# Changing a minibinder against a PaaI family thioesterase

The starting design was a 90-residue helical minibinder set against a PaaI family thioesterase from an Alphaproteobacteria bacterium.

Target: MSVFEGADFFAFATRFVEAIPHVKELGISVVTAAPGTAVIKLPYREDLIGNPDTGVLHGGVITTLIDTVCGFAAFSDVGDGFALATLDLRIDYLKPATPKLDLLAEGHTYKITKNIVFVRATAYHSDPQDPIANCVCTFMRGTKGVEFVNSASKMNSQS

Starting binder: HGFESWEDMREFMELFILAFAPPEKREEVREAVNEVVYREFEPSLRAYFESLGPDERARLVFELVGVLQRAIKNGEDPREVLREFLRALQ

Folding the sequences together gives this model.
């Protein structure tokens, strides 16, 4: 399967990731994207260091990167128009990220049921076979109705 | 940076159509978005969008393209799907 299915899909994926404000602040970019899968990159930045003596990144940076790639993978594969909400994110940290190296995350949707999307992801520097972390993520699908009611109330209050 | 303006949302909607609509359906989907989102509902939806912070704007825009994606995948009428969603917002 092609890692990049077309210029239009890559442009969409890039803008999707950029549209998430907290994700954009980290400088996360798309390396490859296709329906149900993506590779994204966090460039190493000294202002993200949690421990200046060791160069170890702030807690949660890896979590944010993984959640972002999983969310895109799930959104791009499901294709049924329902809002997705993260149900569970389990990360097995295998080793510390190496200071001064870029961090990548690769995500793949591997199962879709009526209500749940299952995604697995790996964080790594250069070789996905030598991971920093492995992840399984689940998203709820098909939760229409409730969110529309809340949004309709807000829209009416502004008119 | 997220969706700073209404035009940012319009541009993202076009990127979505190009990426997810089959070539033979693109004009139909684009016309549905123009008619429903940018004519029928624009005054109220634009005011609502402009009142939101960045996270809420992104959520709204992602929901819009999500329901449109459903219409494309399931062969539903994109005008009716968009109207259903937008009426629920009112």
């Amino acid at each position: 399967m092609s890692v990049f299915e077309g210029a239009d899909f890559f442009a969409f994926a890039t803008r999707f990731v950029e549209a998430i404000p907290h994700v954009k602040e980290l400088g996360i970019s798309v390396v490859t994207a296709a329906p149900g899968t993506a590779v994204i990159k966090l460039p190493y930045r000294e202002d993200l260091i949690g421990n200046p003596d060791t160069g170890v990144l702030h807690g949660g940076v890896i979590t944010t990167l993984i959640d972002t790639v999983c969310g895109f993978a799930a959104f791009s594969d499901v294709g049924d128009g329902f809002a997705l909400a993260t149900l569970d994110l389990r990360i097995d940290y295998l080793k510390p990220a190496t200071p001064k190296l870029d961090l990548l995350a690769e995500g793949h949707t591997y199962k879709i049921t009526k209500n749940i999307v299952f995604v697995r992801a790996t964080a790594y520097h250069s070789d996905p076979q030598d991971p920093i972390a492995n992840c399984v993520c689940t998203f709820m699908r098909g939760t229409k109705g409730v969110e529309f009611v809340n949004s309709a109330s807000k829209m009416n209050s502004q008119s | 940076h997220g969706f700073e303006s209404w035009e940012d949302m319009r541009e993202f909607m076009e990127l979505f159509i190009l990426a997810f609509a089959p070539p033979e359906k693109r004009e139909e989907v684009r016309e549905a978005v123009n008619e429903v989102v940018y004519r029928e509902f624009e005054p109220s939806l634009r005011a609502y969008f402009e009142s939101l912070g960045p996270d809420e704007r992104a959520r709204l825009v992602f929901e819009l393209v999500g329901v449109l994606q459903r219409a494309i995948k399931n062969g539903e009428d994109p005008r009716e799907v968009l109207r259903e969603f937008l009426r629920a917002l009112q």

Binder helix 1 lay across target F9, F12, R15 and F16. Helix 3 ran past target F16, F75 and the loop around G81, while helices 2 and 4 reached toward target M155. Below, target residues are always labelled as such, and all others are the binder's.

Every structure and binding change here was computed, not measured. Each candidate was built on the current lead and compared with it.

## F20R+V67I

F20 packed against target F9, F12 and S76, while V67 only grazed target G81 and F148. With these changes, engagement was predicted to be impaired, so the starting design stayed. R20 still met both phenylalanines and hydrogen-bonded to the backbone of target S76, but I67 made no lasting contact. A charged group may suit that aromatic patch poorly.

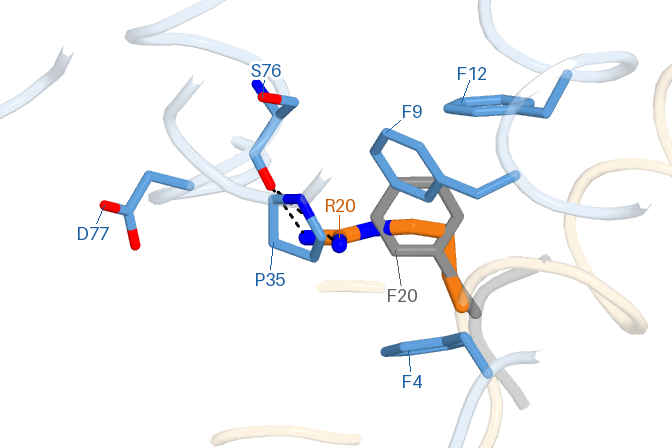
F20R near target F9, F12 and S76, with the old side chain gray, the new one orange and target residues blue. Here and below, any dashes link polar atoms that lie close in one sampled model; some don't hold up in repeat predictions, and the text doesn't count them.

## V67R+Q69K

V67 had little contact, and Q69 rested on target G79. When both changes were applied, modelled binding strengthened, and this candidate became the current lead. R67 packed on target K144 and hydrogen-bonded to its backbone, while K69 bonded to the backbone of target D77, G79 and G81. Long hydrogen-bond donors probably suit the exposed carbonyls of these loops.

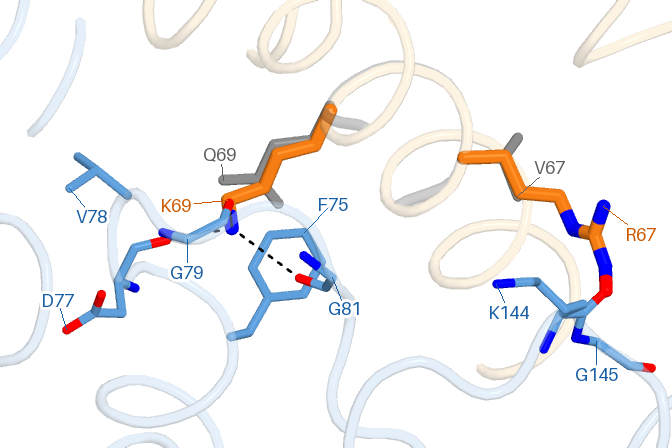
Q69K and V67R with target D77, G79, G81 and K144.

## F62L+E63G

F62 sat against target F16, A19 and I20, and E63 against target L84 and F148. Upon these changes, the complex was predicted to form less readily, and the current lead stood. L62 reached only target F16, and G63 had no stable contact. Shrinking both side chains probably left a hydrophobic surface underfilled.

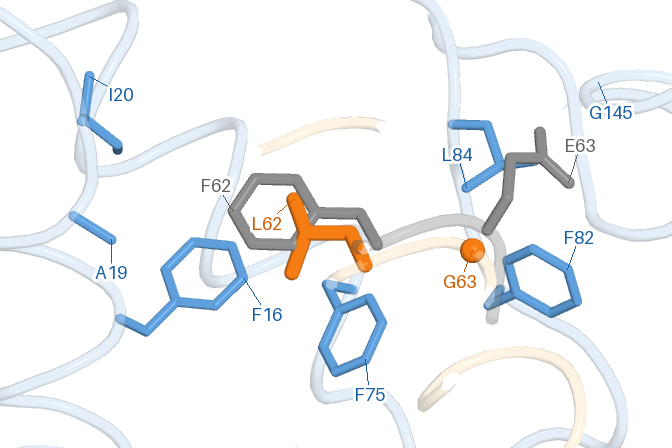
F62L and E63G with target F16, A19, I20 and L84.

## L45F+R59A+E63G+R70L

L45 touched target M155. R59 and E63 both met target F148, with R59 also bonding to target S151 and E63 touching target L84. R70 lay on target D80, close to the like charge of target K144. Engagement was predicted to be enhanced, and all four changes were carried forward.

L70 packed on target D80, G81 and T143, and A59 stayed on target F148, while F45 and G63 made little or no contact. Relief of charge repulsion is a plausible reason, though no change was isolated. E63G was evidently tolerable here, which casts suspicion on F62L in the previous candidate.

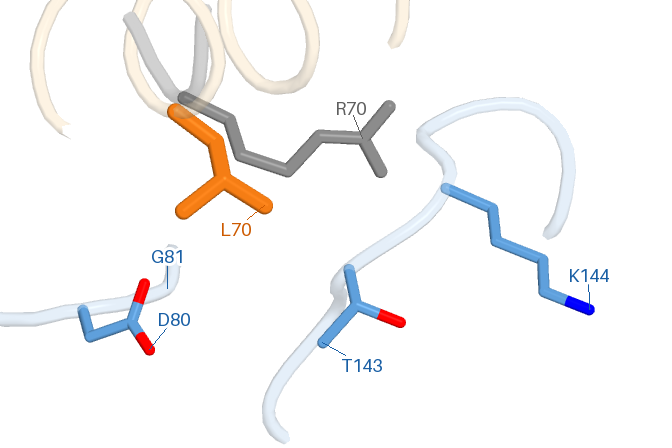
R70L with target D80, G81, T143 and K144.

## L18A+Y48L

L18 packed on target D8, and Y48 by now only brushed target V149. Modelled binding weakened sharply, so neither change was kept. A18 still touched target D8, and L48 had no lasting partner. Elsewhere, F20 left target S76 and F62 left target I20. These small contact changes do not readily explain so large a drop.

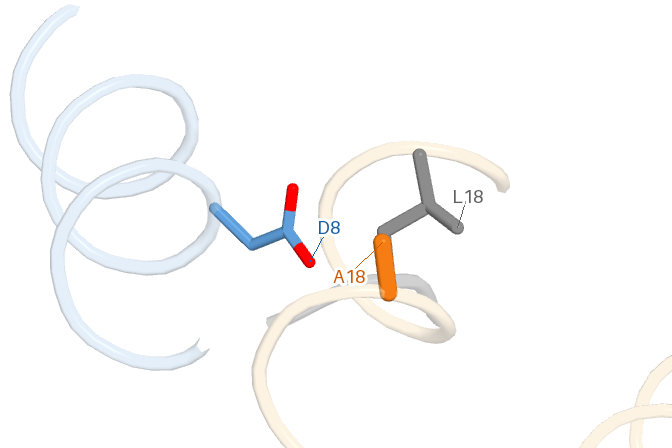
L18A beside target D8.

## H1E+L18K+G66Q+L70N

H1 touched target K24, L18 target D8, and L70 target D80, G81 and T143. G66 skimmed target F75 and F82. The complex was predicted to form far less readily, and the candidate was dropped.

E1 sat near the like charge of target E25, and K18 stayed on target D8. Q66 and N70 made new backbone hydrogen bonds, but K69 lost its bonds to target D77 and G81. A side chain at 66 may have disturbed the fit along that loop.

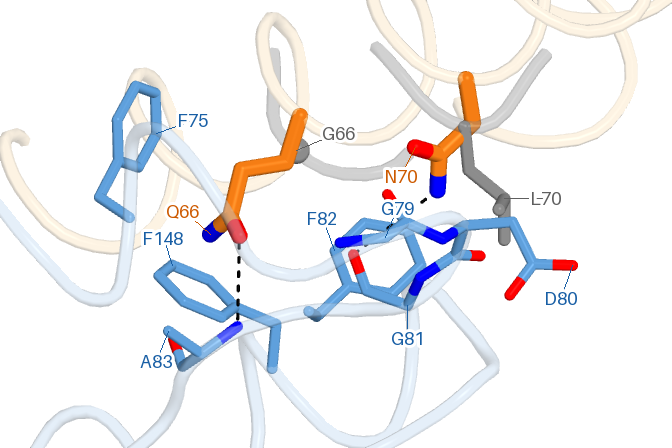
L70N and G66Q with target F75, D80, G81, F82 and A83.

## F12V+F16L

F12 lay against target F12, R15 and F16, and the binder's F16 also met target F12. Predicted engagement was severely impaired, leaving the current lead in place. No reliable binding arrangement emerged. Smaller aliphatic side chains probably could not replace the broad packing of two rings.

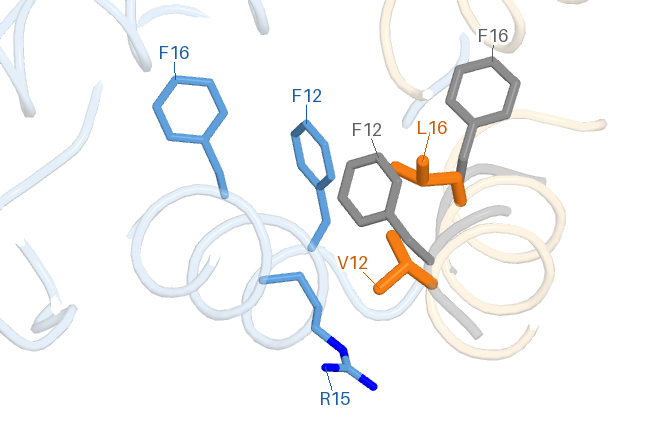
F12V and F16L with target F12, R15 and F16.

## F20N+G66M

F20 covered target F9, F12 and S76, while G66 lay lightly against target F75 and F82. Computed binding weakened greatly, and both changes were discarded. N20 scarcely reached target F12. M66 packed on target F75, F82 and F148, but K69 again lost its bond to target G81. Lost aromatic packing and crowding at 66 could each have contributed.

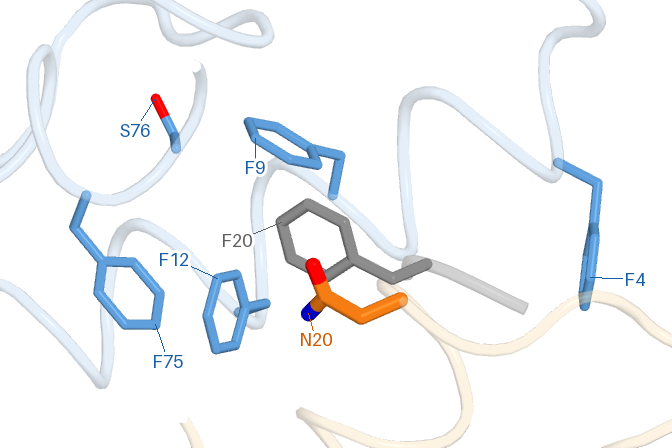
F20N with target F9, F12 and S76.

## L15V+R67Q

L15 touched target A11, F12 and R15. R67 packed on target K144 and bonded to the backbone of target T143. The complex was predicted to form about as readily, so the current lead was retained. V15 kept target F12 and R15, while Q67 bonded to the backbone of target T143 and G145. This suggests that hydrogen bonding matters more than charge at 67.

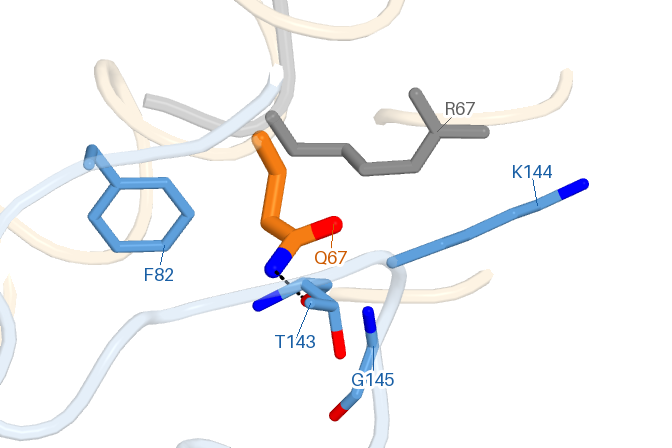
R67Q with target F82, T143, K144 and G145.

## F12D+G66R

F12 occupied the patch formed by target F12, R15 and F16, and G66 sat by target F75 and F82. Engagement was predicted to be heavily impaired, and the pair was rejected. The binder had no dependable placement. Both changes put charge against aromatic surfaces, which was probably costly despite the nearby target R15.

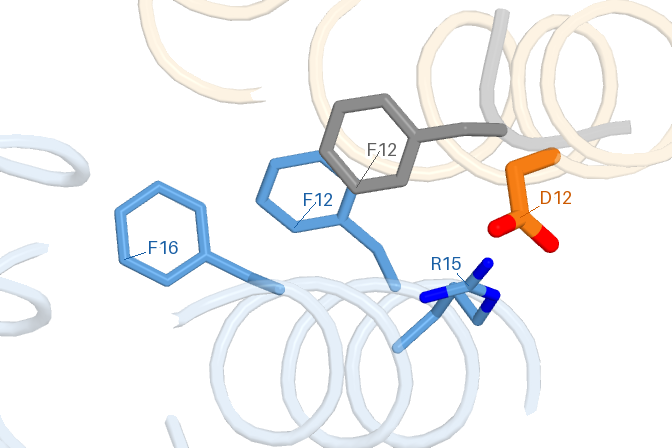
F12D, laid onto the earlier design's pose, with target F12, R15 and F16.

## F12K+A19V

F12 packed on that same patch, and A19 nestled against target F9 and F12. Modelled binding weakened drastically, so the current lead held. Again no trustworthy pose was found. Losing the ring at 12 might account for this alone, although branched valine could also have crowded position 19.

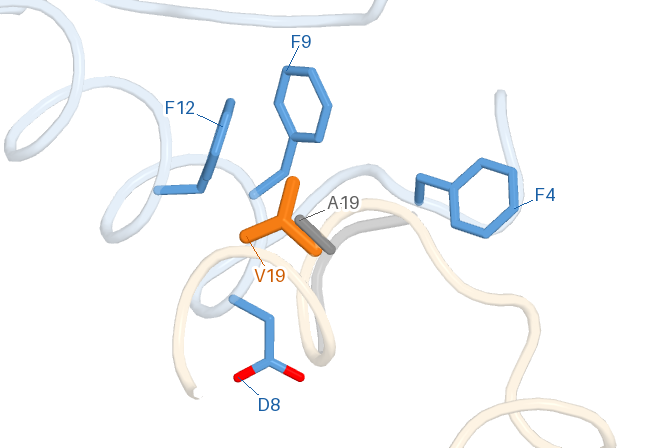
A19V, laid onto the earlier design's pose, with target F9 and F12.

## F20L+L89D

F20 met target F9, F12 and S76, and L89 met target V149. The complex was predicted to form much less readily, and neither change survived. L20 packed on target F4, F9 and F12, but D89 lost steady contact. The binder shifted, taking V65 off target F75. Leucine may not replace the ring at 20, and aspartate likely suited a valine neighbour poorly.

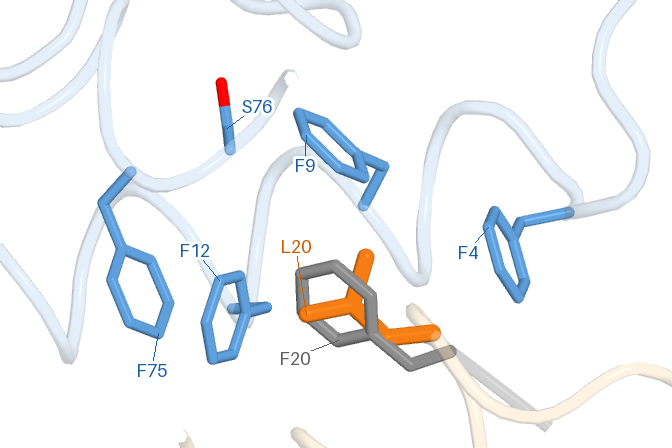
F20L with target F4, F9, F12 and S76.

## F16Y+L18K

F16 packed on target F12, and L18 on target D8. Predicted engagement was strongly impaired, and the current lead was unchanged. Both new residues kept those partners, but L15 left target F12 and F20 left target S76. The added hydroxyl or the loss of leucine may have unsettled helix 1. K18 formed no salt bridge with target D8.

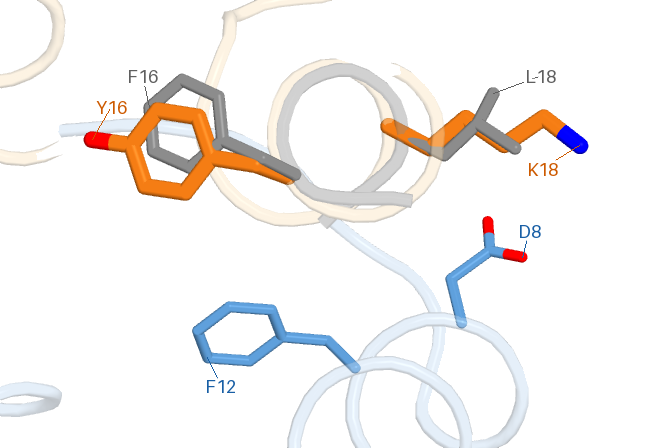
L18K and F16Y with target D8 and F12.

## S44A+A58M

S44 had no regular target contact, and A58 barely reached target A19 and P21. Computed binding strengthened, making this the current lead. A44 packed on target M155, M58 reached target I20 and P21, and F62 picked up target L84. Both changes probably extended the nonpolar packing at the edges of the interface.

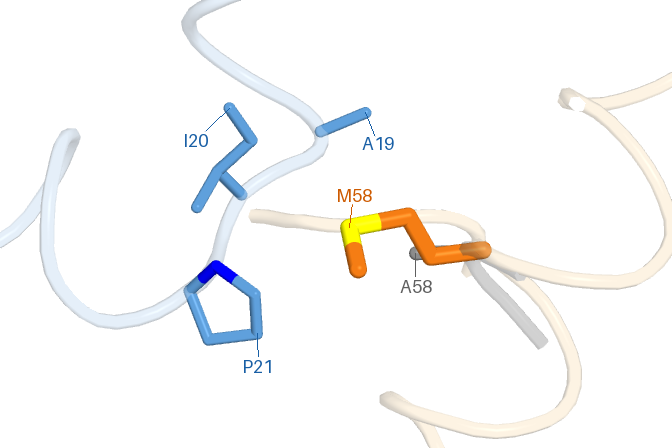
A58M with target A19, I20 and P21.

## F3Q+F12R+A59Y+R67F

F3 touched target R15 and A19, and F12 sat on target F12, R15 and F16. A59 grazed target L84, F148 and V149, while R67 engaged target T143 and K144. The complex was predicted to form far less readily, and none of the changes was kept. No credible pose remained, as with every other replacement of F12, though removing the donor at 67 may also have mattered.

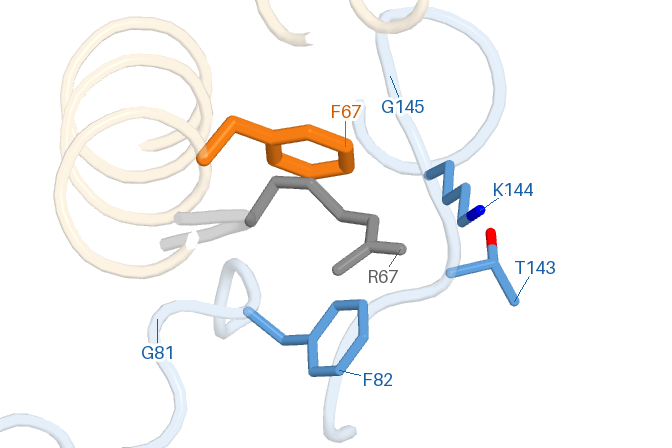
R67F with target F82, T143, K144 and G145.

## A19L+G63T

A19 fitted against target F9 and F12, and G63 lay lightly by target F82, L84 and G145. Engagement was predicted to be greatly impaired, so the current lead stayed. The binder could not be placed with confidence. Crowding at 19 is plausible, and since position 63 once held glutamate, size alone is a weaker explanation there.

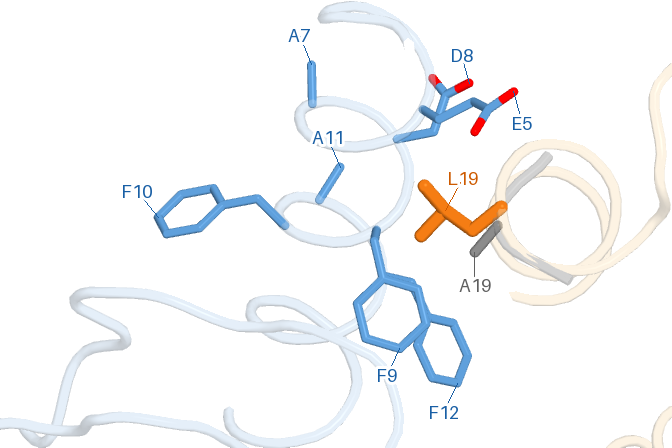
A19L, laid onto the earlier design's pose, with target D8, F9 and F12.

## What this target wants

The best design carried S44A+L45F+A58M+R59A+E63G+V67R+Q69K+R70L. It had a confidently modelled interface and was predicted to bind far better than the start.

Final binder: HGFESWEDMREFMELFILAFAPPEKREEVREAVNEVVYREFEPAFRAYFESLGPDERMALVFGLVGRLKLAIKNGEDPREVLREFLRALQ

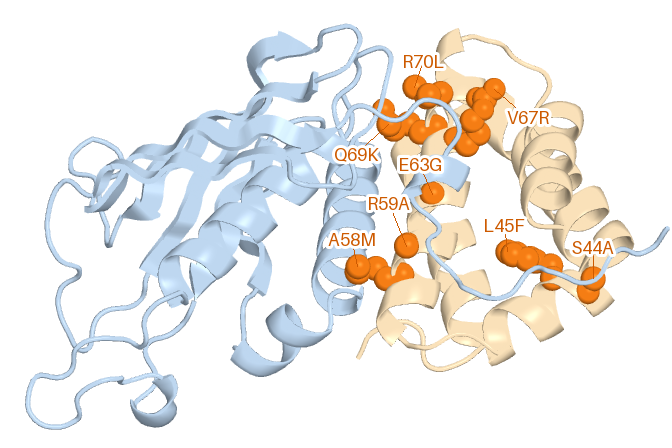
The final complex, with the target pale blue, the binder pale orange and side chains that differ from the start as orange spheres.

Every candidate combined changes, so the preferences at single positions are inferences. The predictions favor a hydrophobic helix 1, with phenylalanines at 12, 16 and 20 against target F9, F12 and F16, leucine at 18 and a small alanine at 19. They also favor F62 by target F16, with nonpolar support from M58 at target I20 and P21, and from A44 and L89 near target M155.

Along the target's loops, the predictions favor backbone hydrogen-bond donors, namely lysine at 69 and arginine or glutamine at 67, with an uncharged leucine at 70. They argue against replacing F12, enlarging A19 or G66, and putting charge on the aromatic patch or at 89.